Engineer: What is the target, and where does the binder sit on it?

Analyst: It is an ECF-like RNA polymerase sigma-70 protein from Rhodopirellula baltica, possibly just one domain. The site is mostly helical, with some loops, and mixes hydrophobic and charged side chains.

Engineer: The target sequence is: MDSRQQQAEFVRLLSANHRRIQSFILTLLPDQDLAQDAMQNTSVVMWQKFQQFEPGTDFTAWAFRIARYEVLALMRIHGKVRMIFDESLCESIADDVERHGANVDVRMQILNECLSMLSAKDSELLTRRYEEGATIKSVAESVGRPIEGMYKAMSRIHRALFECTRRKLATSE

The starting design, a three-helix minibinder, is: SKEKVAERLREFIDEAAQNDEQREGLERFLERIIKSQKNTPPEELKEFEKNAIHLLPIYLYVFL

A model of the two together, with the target as the first chain:
């Protein structure tokens, strides 16, 4: 295969798998700017190593292996040691992404849309719940509500998110 | 401790899961996260737990 055929083959394979690779990266690194950086780094490394890719083998698995390393490298640079995903967990997430195909990116977008549709009050409660060290008890105390009422509020918020995402997925199919 | 981290993550699952299928799926995913935790130094357990709490709802809404 000459150099032009090799370049054309790479572009075709990358284009066919771009969404799947991006979705894998976003699952591991749900920061849009960092995920974009990781995708760019992954694409460059994939091109540099494409001559080592054996035609007829699994391009997606090969690409995910490269993407995993680039995500981990980027996390160490920007996040000190914010999240430690070992290779086994990353591989299992990659398997889940491959099983669900290219729809992971769409589902992430739908989740973000549904989060934006929460009331200001509910969005604030959810934000407090995800703060470092937060518990249902600490969130309830911070807003002056009984713990039992806070469990019900969080359950209602999660039900609303679940129903919103399911509804949007059904119409996008 | 690792046991306390696992217990708090399971309590999060109880909070977020809307049915038994979601609970079972989240619990299976949590077991994969906990296996990853085995090589995490004690001083990094807080950061691990924070990232796992972030990851669980994404898994719920994207894969389940």
């Amino acid at each position: 295969m000459d150099s032009r055929q090799q370049q054309a083959e790479f572009v075709r394979l990358l284009s066919a798998n771009h969404r799947r690779i991006q979705s894998f990266i976003l699952t591991l690194l749900p920061d849009q700017d960092l995920a974009q950086d990781a995708m760019q780094n992954t694409s460059v490394v994939m091109w540099q190593k494409f001559q080592q890719f054996e035609p007829g083998t699994d391009f997606t698995a090969w690409a995910f292996r490269i993407a995993r390393y680039e995500v981990l490298a980027l996390m160490r640079i920007h996040g000190k040691v914010r999240m430690i995903f070992d290779e086994s967990l990353c591989e299992s997430i990659a398997d889940d992404v491959e099983r669900h195909g290219a729809n992971v990116d769409v589902r992430m977008q739908i989740l973000n849309e549904c989060l934006s549709m929460l009331s200001a009050k509910d969005s604030e409660l959810l934000t407090r719940r995800y703060e470092e060290g937060a518990t249902i008890k600490s969130v309830a105390e911070s807003v002056g509500r009984p713990i039992e009422g806070m469990y019900k509020a969080m359950s209602r918020i999660h039900r609303a998110l679940f129903e919103c995402t399911r509804r949007k997925l059904a119409t996008s199919e | 401790s690792k046991e306390k981290v696992a217990e708090r993550l399971r309590e999060f699952i109880d909070e977020a899961a809307q049915n038994d299928e979601q609970r079972e799926g989240l619990e299976r995913f949590l077991e994969r996260i906990i296996k990853s935790q085995k090589n995490t130094p004690p001083e990094e357990l807080k950061e691990f737990e924070k990232n796992a709490i972030h990851l669980l709802p994404i898994y719920l809404y994207v894969f389940l």

What is the evidence?

Analyst: Every structure and effect here comes from a structure prediction model, with no measurements of binding. Each mutation is in the binder, and each variant is compared with the parent sequence, the best design up to that point.

Engineer: What does Ile53 to Met do, in the third helix?

Analyst: It is predicted to be helpful and is carried forward. Both side chains rest against target Tyr130, and flexible methionine may fit the ring better. Elsewhere, binder Glu15 gains a hydrogen bond to target His158, and binder Leu55 reaches target Thr27.

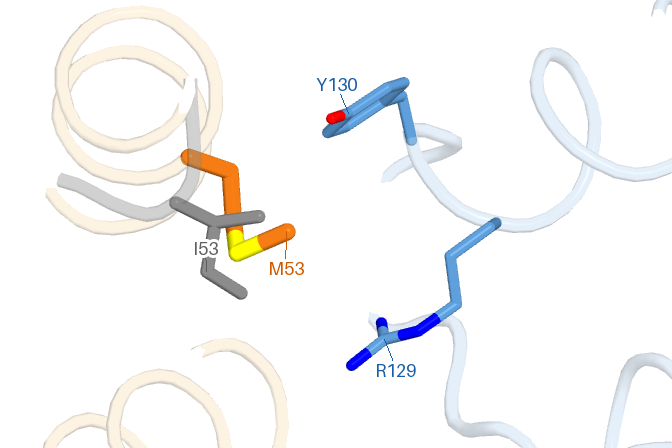
Ile53 to Met beside target Arg129 and Tyr130, with the old side chain gray, the new one orange and target residues blue. Dashes in these pictures mark polar contacts in a single prediction; the text follows the consensus of the predictions, so the two can differ.

Engineer: And Arg32 to Ala, in the second helix?

Analyst: Predicted binding is reduced. Arginine forms a hydrogen bond with target Ser92 and a salt bridge with target Asp96. Alanine can form neither, and its new contact with target Leu89 apparently does not compensate.

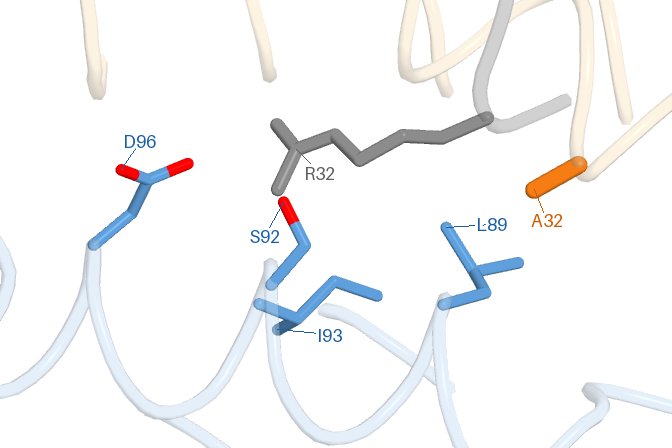
Arg32 to Ala with target Leu89, Ser92 and Asp96.

Engineer: How about Asn51 to Arg, in the third helix?

Analyst: That is predicted to be harmless, with no gain, so Asn51 stays. Asparagine touches target Ile84, while arginine also reaches Met75 and Phe85. The loss of the bond between binder Glu15 and target His158 may offset that wider reach.

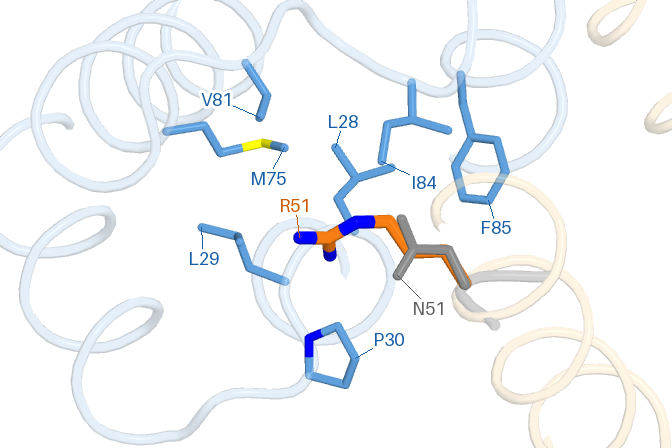
Asn51 to Arg with target Met75, Ile84 and Phe85.

Engineer: What about Asp14 to Glu, in the first helix?

Analyst: Predicted binding is essentially unchanged. The charge is conserved, and neither side chain makes lasting contact with the target.

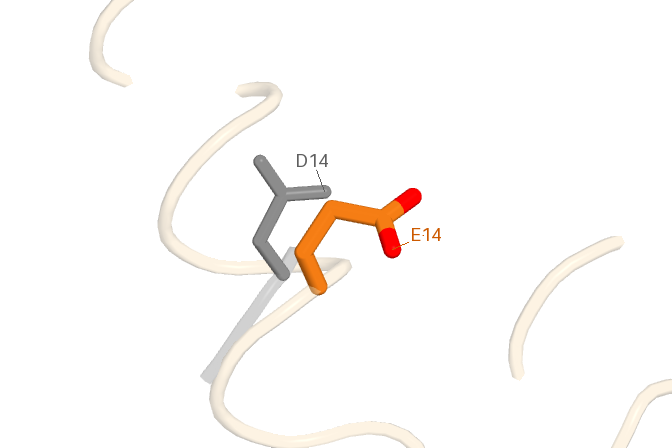
Asp14 to Glu, with no target residue close enough to be drawn.

Engineer: And Ala16 to Met, in the same helix?

Analyst: The mutation is predicted to be harmless. Methionine meets target His158 just as alanine does, while binder Phe12 and Glu15 lose touch with that histidine. The extra bulk seems only to reshuffle contacts.

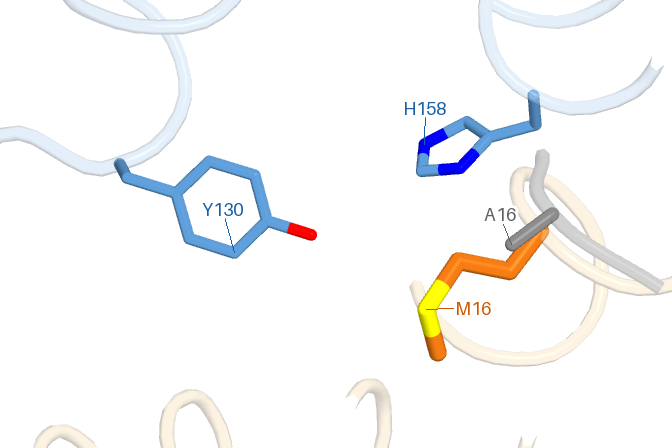
Ala16 to Met with target Tyr130 and His158.

Engineer: What happens with Ser36 to Met, in the second helix?

Analyst: It is predicted to be harmful. Methionine keeps serine's contact with target Leu89 and adds Asp86, but binder Arg32 loses its salt bridge to target Asp96. The larger side chain may nudge the helix out of position.

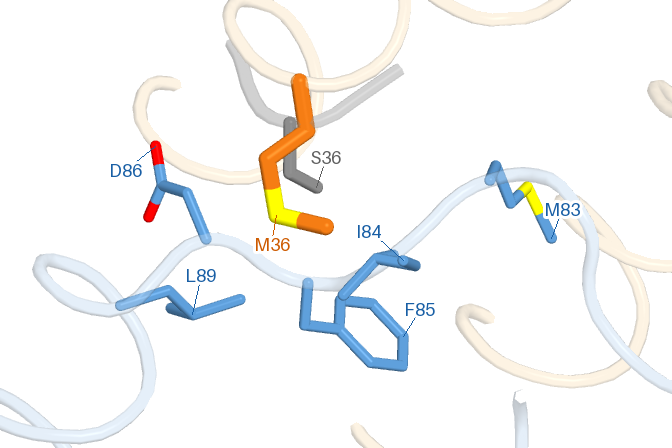
Ser36 to Met with target Asp86 and Leu89.

Engineer: And its neighbor, Gln37 to Tyr?

Analyst: Predicted binding stays about the same. Neither residue engages the target consistently, so the ring has little to contribute.

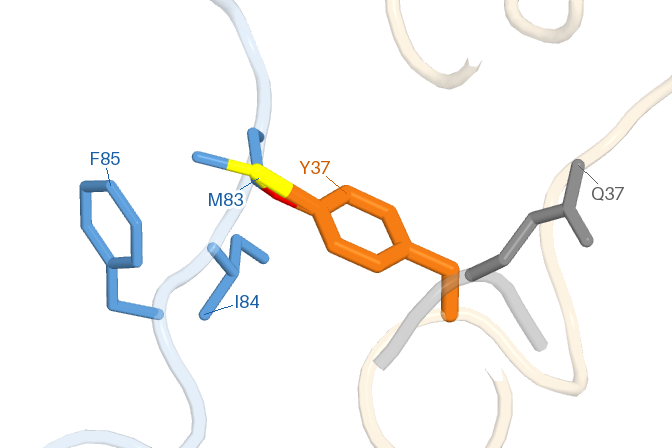
Gln37 to Tyr near target Met83, Ile84 and Phe85.

Engineer: What does Tyr61 to Ile do, late in the third helix?

Analyst: Predicted binding is sharply reduced. Tyrosine lies against target Leu111, Leu161 and Phe162 and hydrogen-bonds to His158, including its backbone. Isoleucine keeps only Leu111 of these, though its own backbone bonds to target Arg107. It probably lacks both the reach and the polar tip this spot suits.

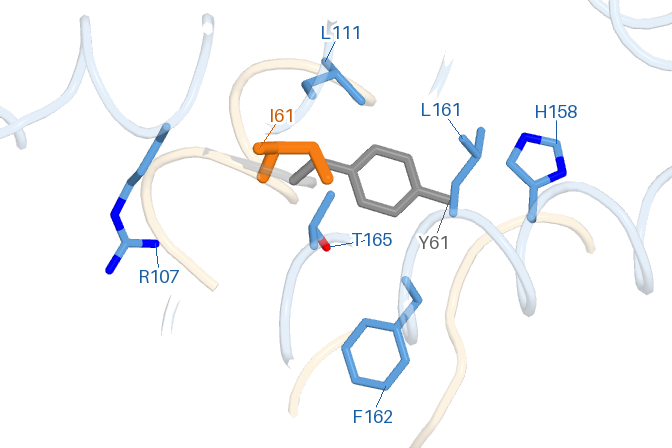
Tyr61 to Ile with target Arg107, Leu111, His158, Leu161 and Phe162.

Engineer: How about Phe48 to Glu, earlier in that helix?

Analyst: This is predicted to be very harmful. Phenylalanine covers target Ile84, whereas the glutamate variant cannot be placed reliably on the target. A charge probably suits that hydrophobic contact poorly, though there are no dependable new contacts to confirm it.

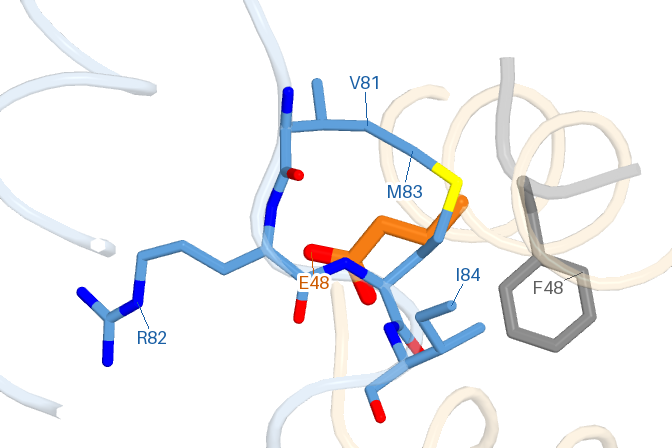
Phe48 to Glu, overlaid on the parent's pose, with target Val81, Met83 and Ile84.

Engineer: And Glu15 to Trp, in the first helix?

Analyst: Predicted binding is greatly reduced. Glutamate forms a salt bridge with target Arg129, hydrogen-bonds to His158 and touches Ile136. With tryptophan, the binder's position becomes uncertain. Lost charge pairing, added bulk or both could be responsible.

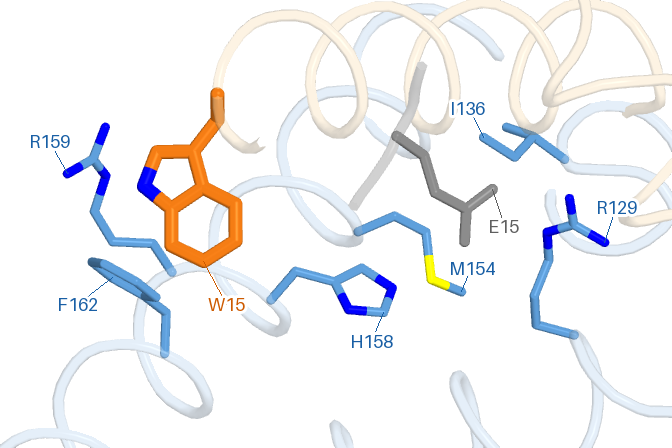
Glu15 to Trp, overlaid on the parent's pose, with target Arg129, Ile136 and His158.

Engineer: What about Tyr61 to Met?

Analyst: It is predicted to be harmful, though less so than isoleucine. Methionine retains target Leu111 and Leu161 and adds Tyr130, but gives up Phe162 and the hydrogen bonds to His158. A longer hydrophobic chain seems to do part of tyrosine's job, yet neither substitute replaces its ring and hydroxyl.

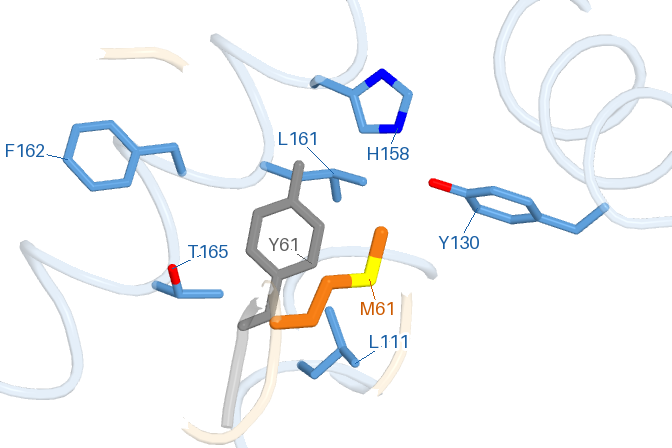
Tyr61 to Met with target Leu111, Tyr130, His158 and Leu161.

Engineer: And Phe63 to Thr, near the binder's end?

Analyst: Predicted binding is reduced. The ring nestles among target Thr27, Asp96, Val97, His100 and Val104. Threonine keeps only the Asp96 contact and the backbone hydrogen bond to His100, so it is probably too small to fill the space.

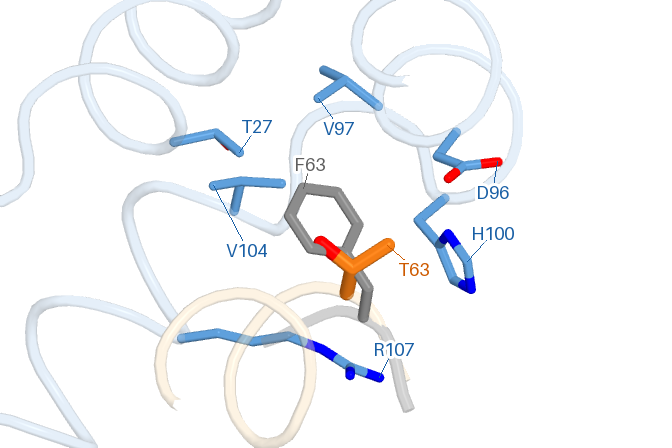
Phe63 to Thr with target Thr27, Asp96, Val97, His100 and Val104.

Engineer: What does Arg8 to Glu do, in the first helix?

Analyst: The mutation is predicted to be harmful. Arginine only grazes target Thr135, and glutamate only brushes target Arg129. Binder Met53 loses touch with target Tyr130, while binder Ser36 gains a hydrogen bond to target Asp86. These contacts do not clearly explain the result.

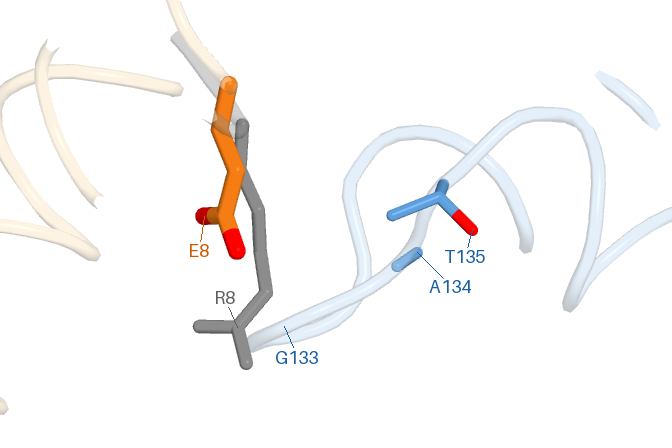
Arg8 to Glu near target Gly133, Ala134 and Thr135.

Engineer: How about Glu15 to Lys?

Analyst: It is predicted to be very harmful. No trustworthy arrangement of the complex emerges, and lysine would put a positive charge where glutamate pairs with target Arg129. Since uncharged tryptophan also fares badly, losing the acidic group is a plausible shared cause.

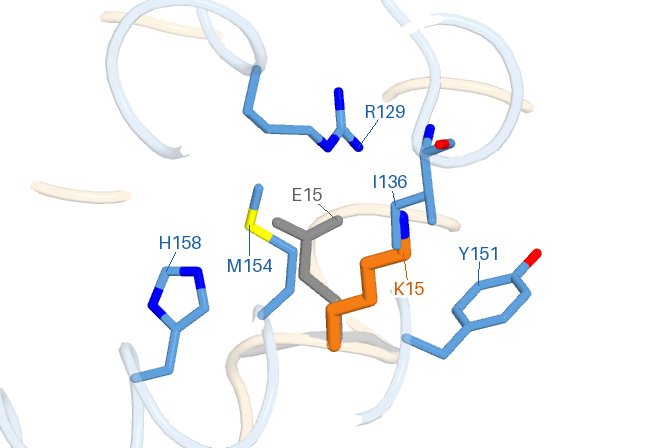
Glu15 to Lys, overlaid on the parent's pose, with target Arg129, Ile136 and His158.

Engineer: And Glu44 to Asn, in the third helix?

Analyst: Predicted binding is effectively unchanged. Glutamate only skims target Val81 and Met83, and asparagine has no persistent partner, so there seems little to lose.

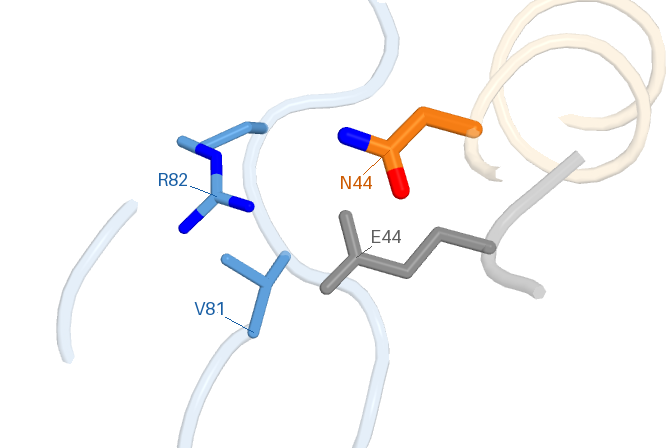
Glu44 to Asn near target Val81 and Arg82.

Engineer: What happens with Phe12 to Trp, in the first helix?

Analyst: That is predicted to be harmless, and the parent sequence stays. Both rings lie against target Tyr130 and His158. Tryptophan adds a hydrogen bond to Tyr130 without a net benefit, so either aromatic appears to serve.

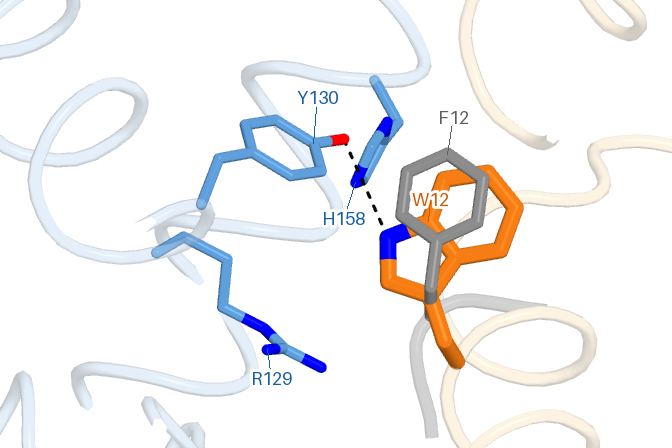
Phe12 to Trp with target Arg129, Tyr130 and His158.

Engineer: What about Pro57 to Phe, in the third helix?

Analyst: Predicted binding is improved, and this variant becomes the parent sequence. Proline touches only target Tyr130, while phenylalanine also reaches Leu111, Leu115, Leu126, His158 and Leu161. The ring probably fills a leucine-lined pocket, and removing proline may also steady the helix. Binder Glu15 loses its hydrogen bond to target His158, so that bond appears dispensable.

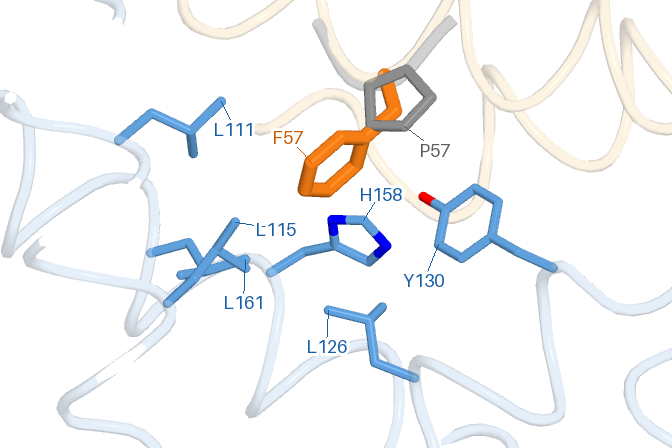
Pro57 to Phe with target Leu111, Leu115, Leu126, Tyr130, His158 and Leu161.

Engineer: And Glu47 to Val, in the same helix?

Analyst: It is predicted to be harmless, but is not kept. Glutamate touches target Val81 and bonds through its backbone to target Glu132. Valine makes only glancing contact with target Arg82 and Glu132, suggesting that the lost interactions matter little.

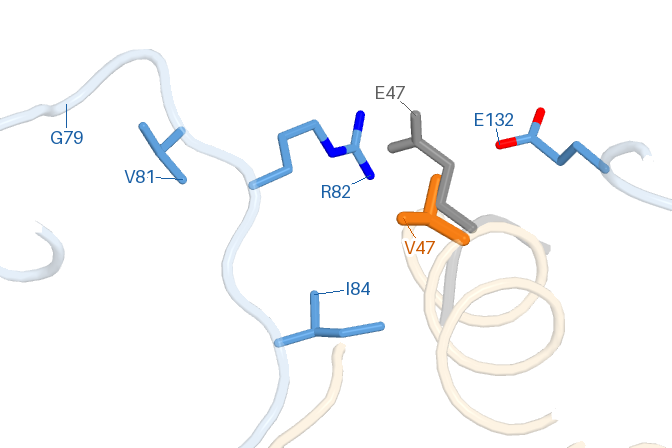
Glu47 to Val with target Val81, Arg82 and Glu132.

Engineer: How about Gln18 to Asn, in the loop after the first helix?

Analyst: Predicted binding is about unchanged. Glutamine hydrogen-bonds to target Arg159 and leans on it and Phe162. The shorter asparagine keeps Phe162 and bonds to the backbone of target His158 and Arg159, so either amide seems able to find partners.

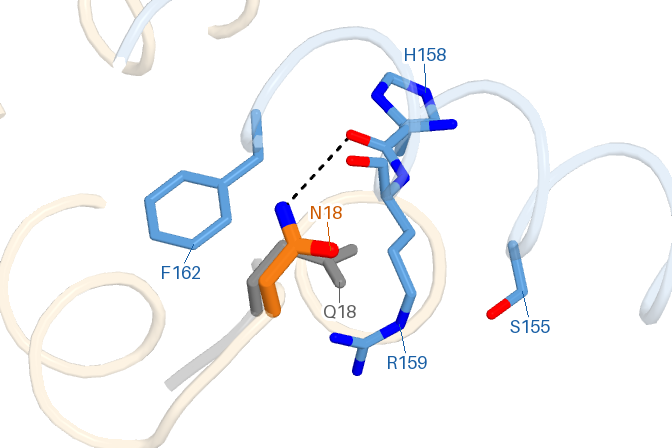
Gln18 to Asn with target His158, Arg159 and Phe162.

Engineer: Which design comes out best overall?

Analyst: The one combining Ile53 to Met with Pro57 to Phe. Its predicted binding is greatly improved over the start, and its interface is modelled with confidence.

Its sequence is: SKEKVAERLREFIDEAAQNDEQREGLERFLERIIKSQKNTPPEELKEFEKNAMHLLFIYLYVFL

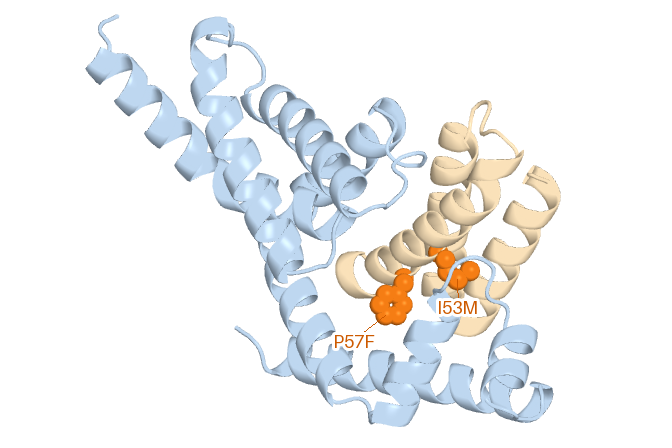
The final complex, with the target pale blue, the binder pale orange and the side chains that differ from the start as orange spheres.

Engineer: So what does this target want from a binder?

Analyst: The predictions favor a third helix rich in large hydrophobic side chains. Binder Phe57 occupies the target's leucine-lined pocket, and Met53 lies against target Tyr130. Binder Tyr61 combines hydrophobic contact with hydrogen bonds to target His158. Binder Phe63 sits by target Val97 and Val104, and binder Phe48 covers target Ile84.

They also favor complementary charges on the other helices: acidic Glu15 facing target Arg129, and basic Arg32 facing target Asp96. Binder positions 14, 37, 44 and 47 tolerate the substitutions tried, as do 12, 16, 18 and 51, where new contacts bring no predicted gain.

The changes to avoid, by these predictions, are replacing the rings at binder positions 48, 61 and 63, giving up either salt bridge, putting a bulky methionine at 36 and, for less clear reasons, reversing the charge at 8.